# Single changes to a nanobody against a phosphate-binding protein

The starting design is a nanobody (VHH) that sits mostly with its CDR3 against a helical patch and neighbouring strand residues of its target, a phosphate ABC transporter substrate-binding protein from Pseudomonadota. All structures and binding effects here are computed rather than measured.

Target sequence: MNEPHISLPMYDWPELQCHTDQFHALLKASLGDRGFNASNRLERDRENFDIWQDKHLLMSQTCGLPFVKFLKEKVSLIGTPAYDIECGAGSYYSVIVVHKDASASSMDDLKGKKYAYNENTSQSGYYALQYTLSLMENAATHFGASCKSGSHRQSIQAVASGKADFAAIDAISWKHATRHEAESRHLRVIGKTPPTPGLPYITRPRSANECDTLHMAVIDAMMALNETTRDALLLTGFAKTNLIDYRVIEERMQCVQQEFGPMS

Starting nanobody: QVQLQESGGGLVQAGGSLRLSCAASGSVRYIYPAGWYRQAPGKQRELLASIKLDGGTDYADSVKDRFTISRDNAKNTVYLQINSLKPEDTAVYYCNSLIYTESDVYLFYWGQGTQVTVSS

Co-folded model of the target and the binder:
């Protein structure tokens, strides 16, 4: 059995992989200094849910909705990275994007419009949008047709090409897209969703002391990153978060289900 | 809210010395120096010196033996002693520090910079 792998799948875009590799090397080194040995290879080939449920999981990053729905009793939290977006540290939101030539200027203008979403299980690309719509008058009449794109980047492409009229895009993914996805130049932002806690780093079940040690290992790795790599990954810090902080995601999901239900 | 401010720059003749300070203010529990940097006009920002959490230091070859980084945790202040200054050392000097806030968050901050000008 090989040493366990670190996995950093959430923002590992092709253009960023050299930077992710540098961060991985520093994470491995700082974990090793504290007695946590990791493979030389960053995990990029396994399915995320298989990684997250591995009983030997050393470190990965997950989304808020998978965490609250499937993982919260199976993993321990290490902490939540803070990103260079306009939000409280360790929190994030989605931007609502339309084609730059579209007439829509607010969420109210999207009535009956077709939206793209990355995955049904996505907080940022699906439930954040649904929750935002649920707060508006006549929420049921705002749902138009939809299409599943597979990723935030593909949702951007769908809006740019006219396959969809709008999408909710994770703000961190949107900032990466403005740097690395040419199609983003055809879009503009018309709104934001209410914030939630961001995408936590997780490990297999461990003691509080072990989780604190892993938290400090991440801090050391972030301190050792050069300025260019830290900026490229949009990393601005690391927040200590706990299970209770993530309940808002579950509560909003339940609100959406009450408003729109399994209707039909 | 949290601010980093450098001080101690100025005009100095070649061969001279300055002591730069980087002080954190606001809701700060601890300051952990990530590094001191400089940027000359038209050039990239350059890492000069860093302190690890355990107190270990590292220096760029261009400033080794002339610059010394230190910290005073009681004052939330990081220092850079810069000796035997050369005209090539003329730049804006920045500190980058990791701040542990009273909200239990570690965040990176940059100072505003302090100008060092070394005359020949």

Numbering runs sequentially along each chain, without an antibody scheme.

In CDR3, the binder's Y106 and F108 make backbone-to-backbone hydrogen bonds with the target's F238 and T236, respectively. Y106 lies against the target's M216 and I219, and F108 against M222, M223, R230 and T236. The binder's Y32, L53 and L98 also touch M223, with L53 reaching D220 as well.

Around this, the binder's V105 and L107 rest on the target's A89, V105 also meets A239, and N96 hydrogen-bonds to the target's R230. Framework residues R45 and W110 contact the target's E227, R45 through a salt bridge.

Each candidate makes one change to the incumbent, meaning the best design so far, and is compared with it.

## F108->A

F108->A is predicted to be strongly unfavorable for binding. The phenylalanine ring in CDR3 lies among the target's M222, M223, R230 and T236, and alanine cuts it back to a methyl group. The candidate has no reliable pose. Alanine could still make the backbone hydrogen bond to T236, so the likely problem is the lost side-chain packing. F108 stays.

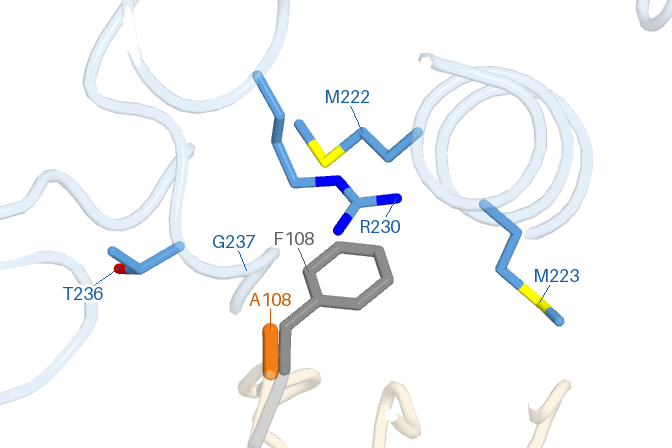
F108->A laid onto the earlier design's pose, with the old side chain in gray, the new one in orange, and target residues M222, M223, R230, T236 and G237 in blue. Throughout, dashed lines are the polar contacts of just the one model drawn; only those that persist from model to model count as bonds in the text.

## L107->Y

Incorporating L107->Y is expected to leave affinity about the same. Tyrosine keeps this CDR3 position's contact with the target's A89 and adds a hydrogen bond to its backbone. Elsewhere, the binder's P33 meets I219, Y37 hydrogen-bonds to R230, and K52 forms a salt bridge with the target's D33, while L53 leaves M223.

The extra contacts bring no clear predicted benefit, so the incumbent keeps L107.

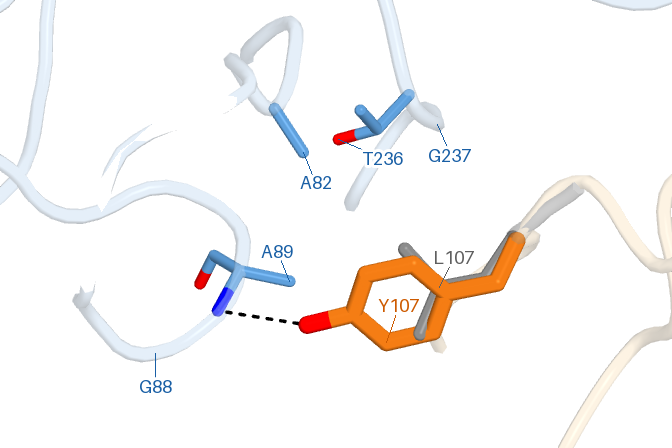
L107->Y, shown with target residues A82, G88, A89, T236 and G237.

## P33->M

For P33->M, the predicted outcome is a large gain of affinity. The CDR1 proline only grazes the target's M223, whereas the longer, flexible methionine settles against it. The neighbouring Y32 also gains contacts with the target's M216 and I219 and a hydrogen bond to D220. In CDR2, L53 gives up D220 and M223.

The gain may come from the new nonpolar contact, from Y32 seating better once proline no longer restricts the backbone, or from both. This candidate becomes the incumbent.

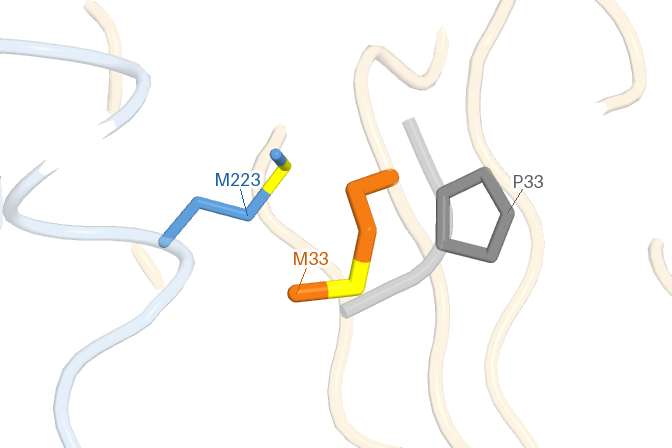
P33->M, shown with target residue M223.

## F108->M

Following F108->M, the nanobody is predicted to bind much more weakly. In the incumbent, F108 lies against the target's M222, R230 and T236. Methionine trades M222 for M223 and keeps the other two, along with the backbone hydrogen bond. The binder's L98 picks up I219 and Y106 picks up H215, while Y32 loses M223.

These shifts alone hardly explain so large a drop. A plausible reading is that a thin, flexible chain cannot replace a broad, rigid ring here. F108 stays.

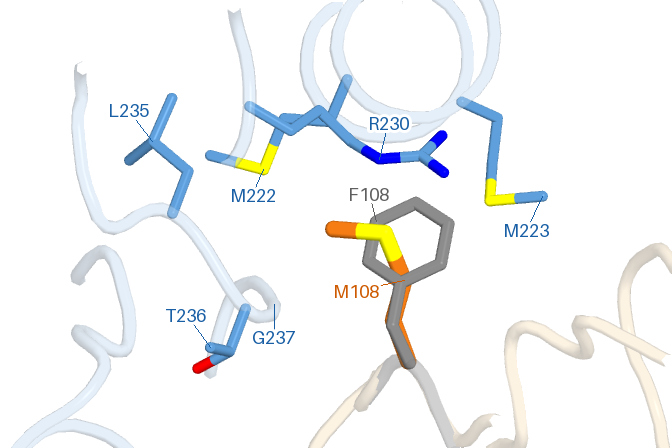
F108->M, shown with target residues M222, M223, R230, L235, T236 and G237.

## L98->S

The candidate with L98->S is a weaker predicted binder than the incumbent. This CDR3 leucine rests on the target's M223, which the small, polar serine scarcely reaches. The binder's Y32 and M33 also lose M223, and L107 loses A89. New contacts from Y106 to H215 and from F108 to G237 apparently fail to compensate.

Leucine seems to help hold a nonpolar cluster together around M223, and it is retained.

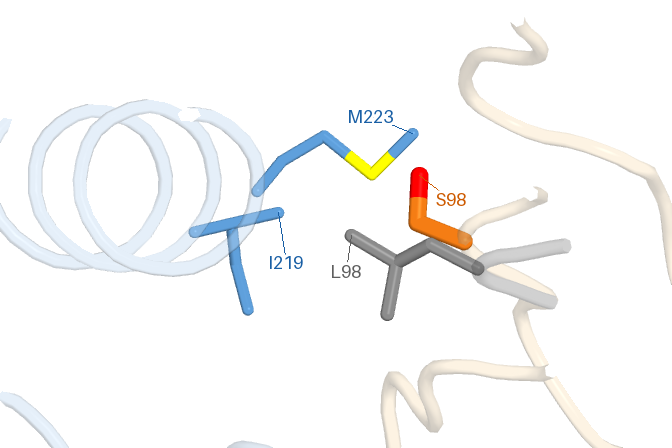
L98->S, shown with target residues I219 and M223.

## Y106->M

Y106->M comes out as highly unfavorable in the prediction. The CDR3 tyrosine covers the target's M216 and I219 while its backbone pairs with F238. With methionine, the model finds no dependable binding arrangement. Methionine is nonpolar enough for these neighbours, which suggests that hydrophobicity alone is insufficient. Y106 stays.

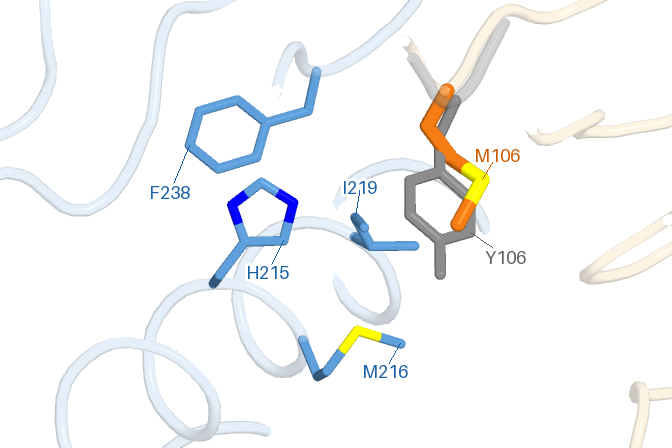
Y106->M, shown with target residues H215, M216, I219 and F238.

## Y106->I

Incorporating Y106->I is predicted to reduce affinity sharply. Isoleucine generally suits strand-like backbones, but its short, branched side chain lacks the flat face that tyrosine can offer the target's M216 and I219. The pose is again uncertain, so the loss cannot be traced to particular contacts. The incumbent is unchanged.

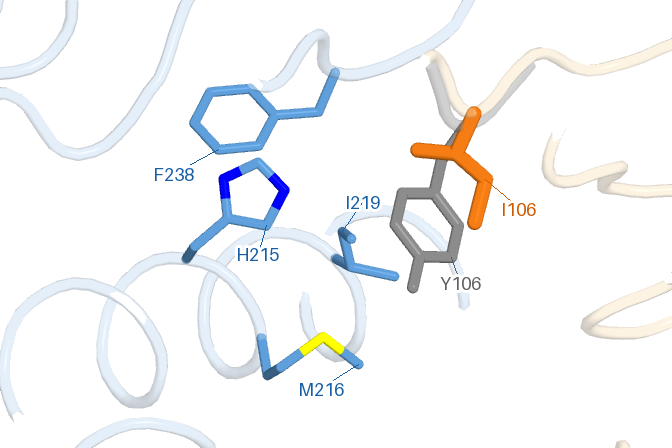
Y106->I, shown with target residues H215, M216, I219 and F238.

## F108->Y

With F108->Y, the predicted outcome is a large loss of affinity. The change only adds a hydroxyl to the ring that sits against the target's M222, R230 and T236, yet no trustworthy pose results. The hydroxyl may crowd the site or become buried without a hydrogen-bonding partner. Being aromatic is apparently not enough here, and F108 is kept.

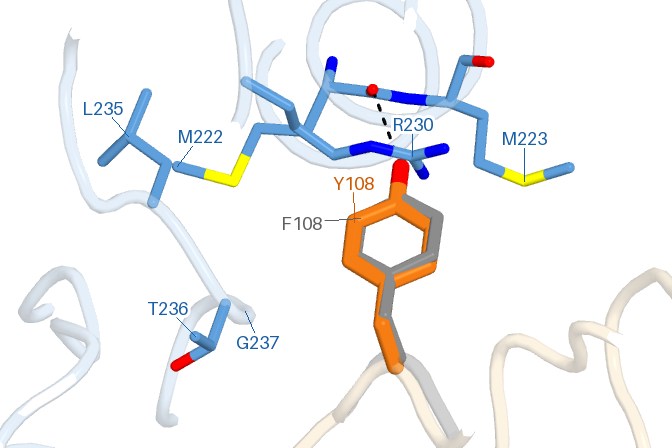
F108->Y, shown with target residues M222, M223, R230, L235, T236 and G237.

## Y106->L

After Y106->L, the nanobody is expected to bind far more weakly. Leucine would ordinarily be a reasonable partner for the target's M216 and I219, but the model cannot place this candidate with confidence. Together with methionine and isoleucine, it points to a need for tyrosine's size or shape that aliphatic chains do not meet. Y106 stays.

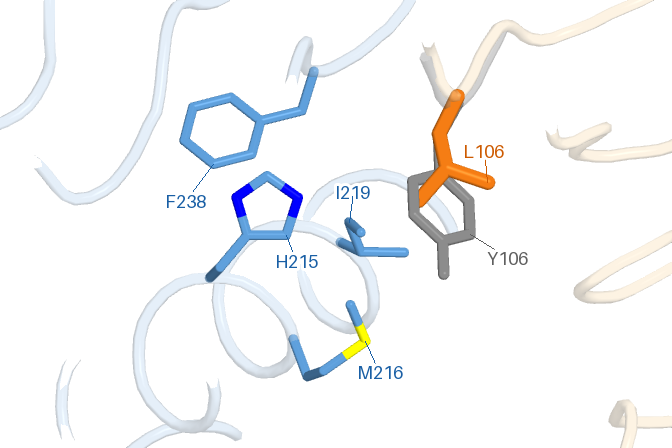
Y106->L, shown with target residues H215, M216, I219 and F238.

## Y32->F

The Y32->F candidate is a much weaker predicted binder than the incumbent. Phenylalanine keeps this CDR1 position's packing against the target's M216, I219 and M223. Lacking the hydroxyl, it loses the hydrogen bond to D220.

This is a clean comparison, since only one oxygen is removed and the other contacts persist. The bond to the target's aspartate is very likely an important part of what Y32 contributes, and the tyrosine is retained.

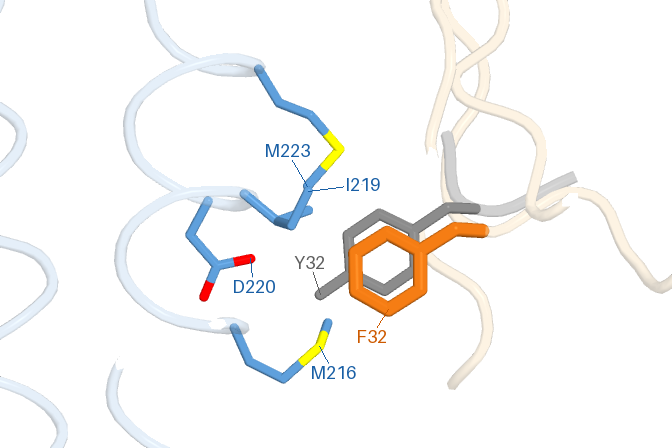
Y32->F, shown with target residues M216, I219, D220 and M223.

## Y106->D

Y106->D is computed to be very unfavorable for binding. It puts a short, negatively charged side chain where the ring covers the target's M216 and I219, and no convincing pose emerges. Shedding water from a carboxylate is costly beside nonpolar residues. The uncharged replacements also fare badly, though, so losing the tyrosine may be explanation enough. Y106 stays.

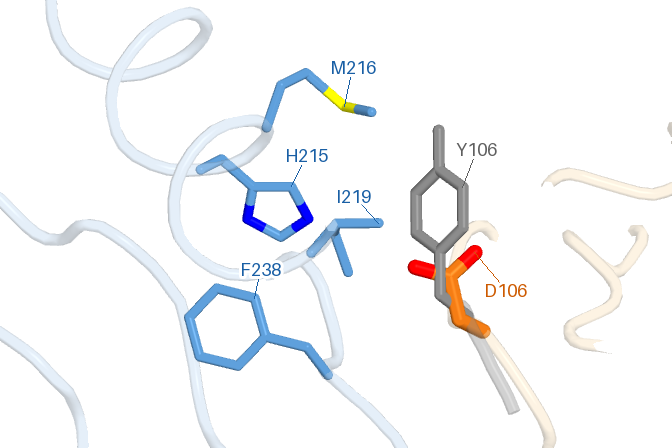
Y106->D laid onto the earlier design's pose, with target residues H215, M216, I219 and F238.

## F108->W

Incorporating F108->W is predicted to boost affinity. Tryptophan keeps the contacts with the target's R230 and T236, including the backbone hydrogen bond, and lies against M223 in place of M222. The binder's Y37 also gains a contact with E227.

Methionine at this position touches the same target residues and fares far worse, so the difference probably lies in how well the side chain fits. The indole offers a broad, rigid face to methionine and arginine neighbours, without the projecting hydroxyl of tyrosine. This candidate becomes the incumbent, carrying M33 and W108.

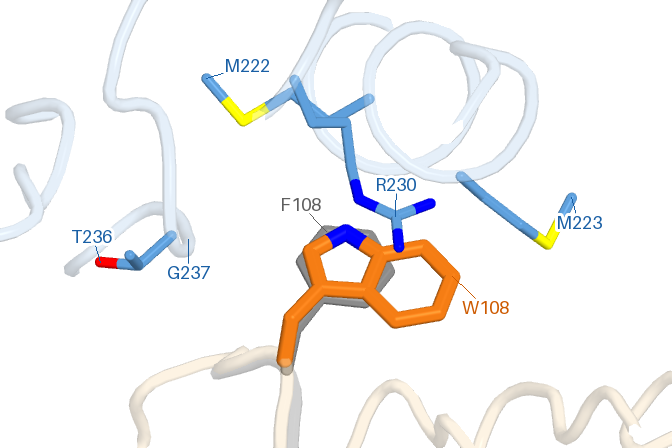
F108->W, shown with target residues M222, M223, R230, T236 and G237.

## M33->Y

For M33->Y, the prediction is a gain of affinity. Both side chains rest on the target's M223, so the contacts alone do not explain the improvement. Aromatic rings often pack well against methionine sulfur, and the stiffer tyrosine may cover M223 more effectively. Y33 replaces M33 in the incumbent, alongside W108.

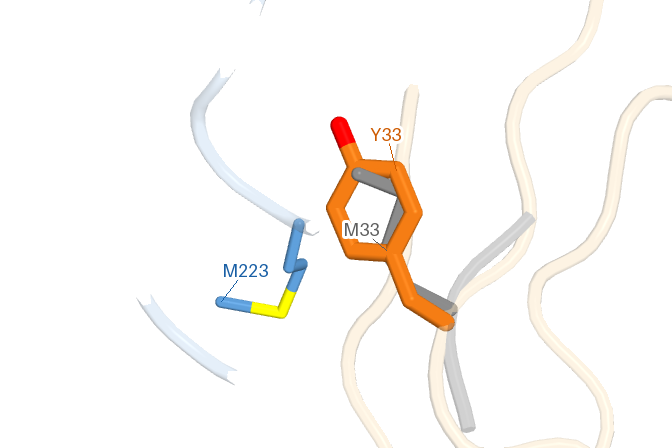
M33->Y, shown with target residue M223.

## G56->S

Following G56->S, the nanobody is predicted to bind about as strongly as before. Neither glycine nor serine at this CDR2 position makes a lasting contact with the target, so the added hydroxyl has no evident partner there. The incumbent keeps G56.

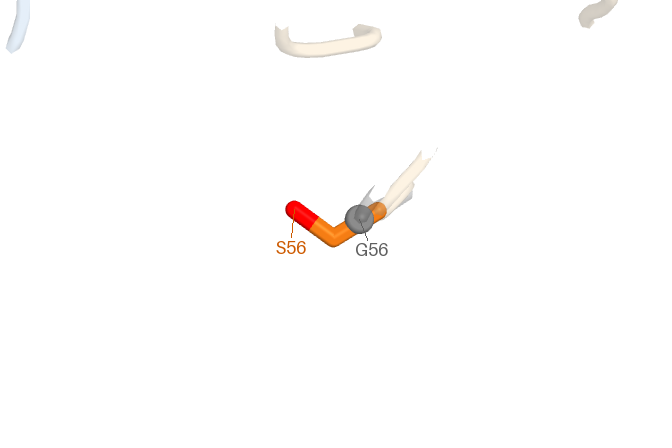
G56->S, with no target residue close enough to be drawn.

## D58->E

The candidate with D58->E is comparable to the incumbent in predicted binding. The change lengthens a CDR2 side chain by one carbon and preserves its charge. Neither version engages the target consistently, which fits the neutral result. D58 stays.

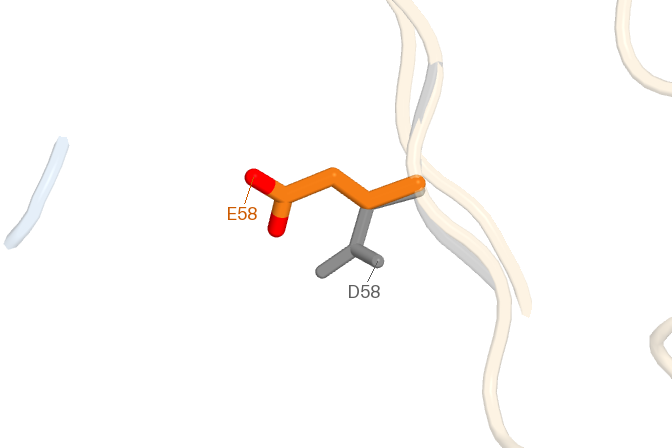
D58->E, with no target residue close enough to be drawn.

## Y32->L

Y32->L is predicted to be unfavorable. Leucine keeps the contact with the target's M223 but loses M216, I219 and the hydrogen bond to D220. The binder's K52, which touches M223 in the incumbent, also comes away.

Both replacements at position 32 lack the hydroxyl and both lower predicted affinity, supporting a role for the D220 bond. The contacts do not explain why leucine, which gives up more of them, suffers less than phenylalanine. Y32 stays.

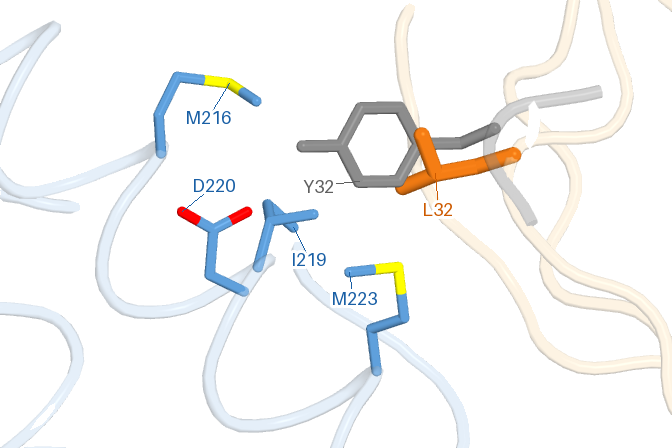
Y32->L, shown with target residues M216, I219, D220 and M223.

## E102->T

Incorporating E102->T is expected to make no real difference to affinity. Although this position is in CDR3, neither residue stays in contact with the target, and removing the negative charge appears to matter little. The incumbent keeps E102.

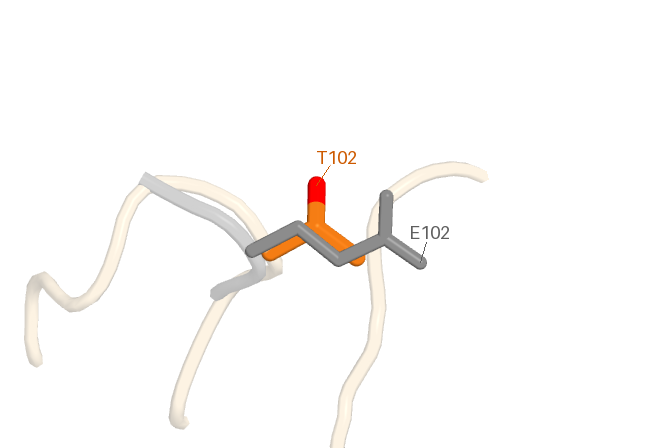
E102->T, with no target residue close enough to be drawn.

## The resulting design and what this target wants

The best design overall differs from the start by P33->Y, reached through methionine, and F108->W. It is predicted to bind far better than the starting nanobody, and its interface is modelled with confidence.

Final nanobody: QVQLQESGGGLVQAGGSLRLSCAASGSVRYIYYAGWYRQAPGKQRELLASIKLDGGTDYADSVKDRFTISRDNAKNTVYLQINSLKPEDTAVYYCNSLIYTESDVYLWYWGQGTQVTVSS

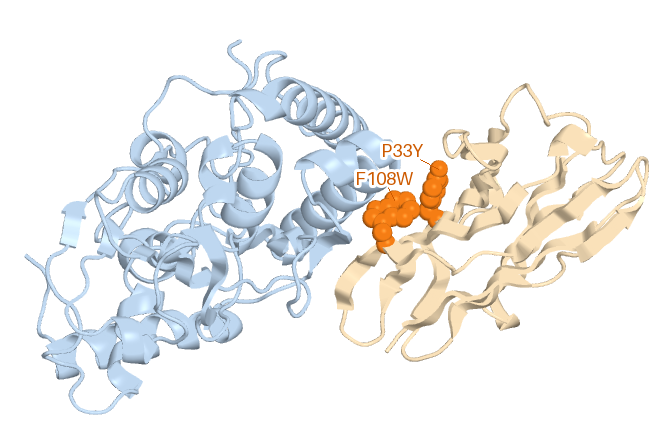
The whole final complex, with the target in pale blue, the binder in pale orange, and the side chains that differ from the start as orange spheres.

The predictions favor a binder that pairs its CDR3 backbone with the target's T236 and F238 and lays aromatic side chains over the adjacent methionine-rich helical surface. At binder position 106, only tyrosine holds up among the residues tried, covering M216 and I219. Position 108 does best with tryptophan, followed by phenylalanine, against the area around M223, R230 and T236.

The target's M223 is the hub, touched by the final binder's Y32, Y33, K52, L98 and W108. Position 32 favors tyrosine, which combines packing with a hydrogen bond to D220. Position 33 prefers tyrosine to methionine and methionine to proline, while 98 favors nonpolar leucine over serine. The binder's N96, V105 and W110 contact the target's R230, A89/A239 and E227, respectively, but their importance is untested.

The changes tried at binder positions 56, 58, 102 and 107 make little predicted difference. The predictions argue against aliphatic or acidic residues at 106, against alanine, methionine or tyrosine at 108, against a small polar residue at 98, and against giving up the hydroxyl at 32.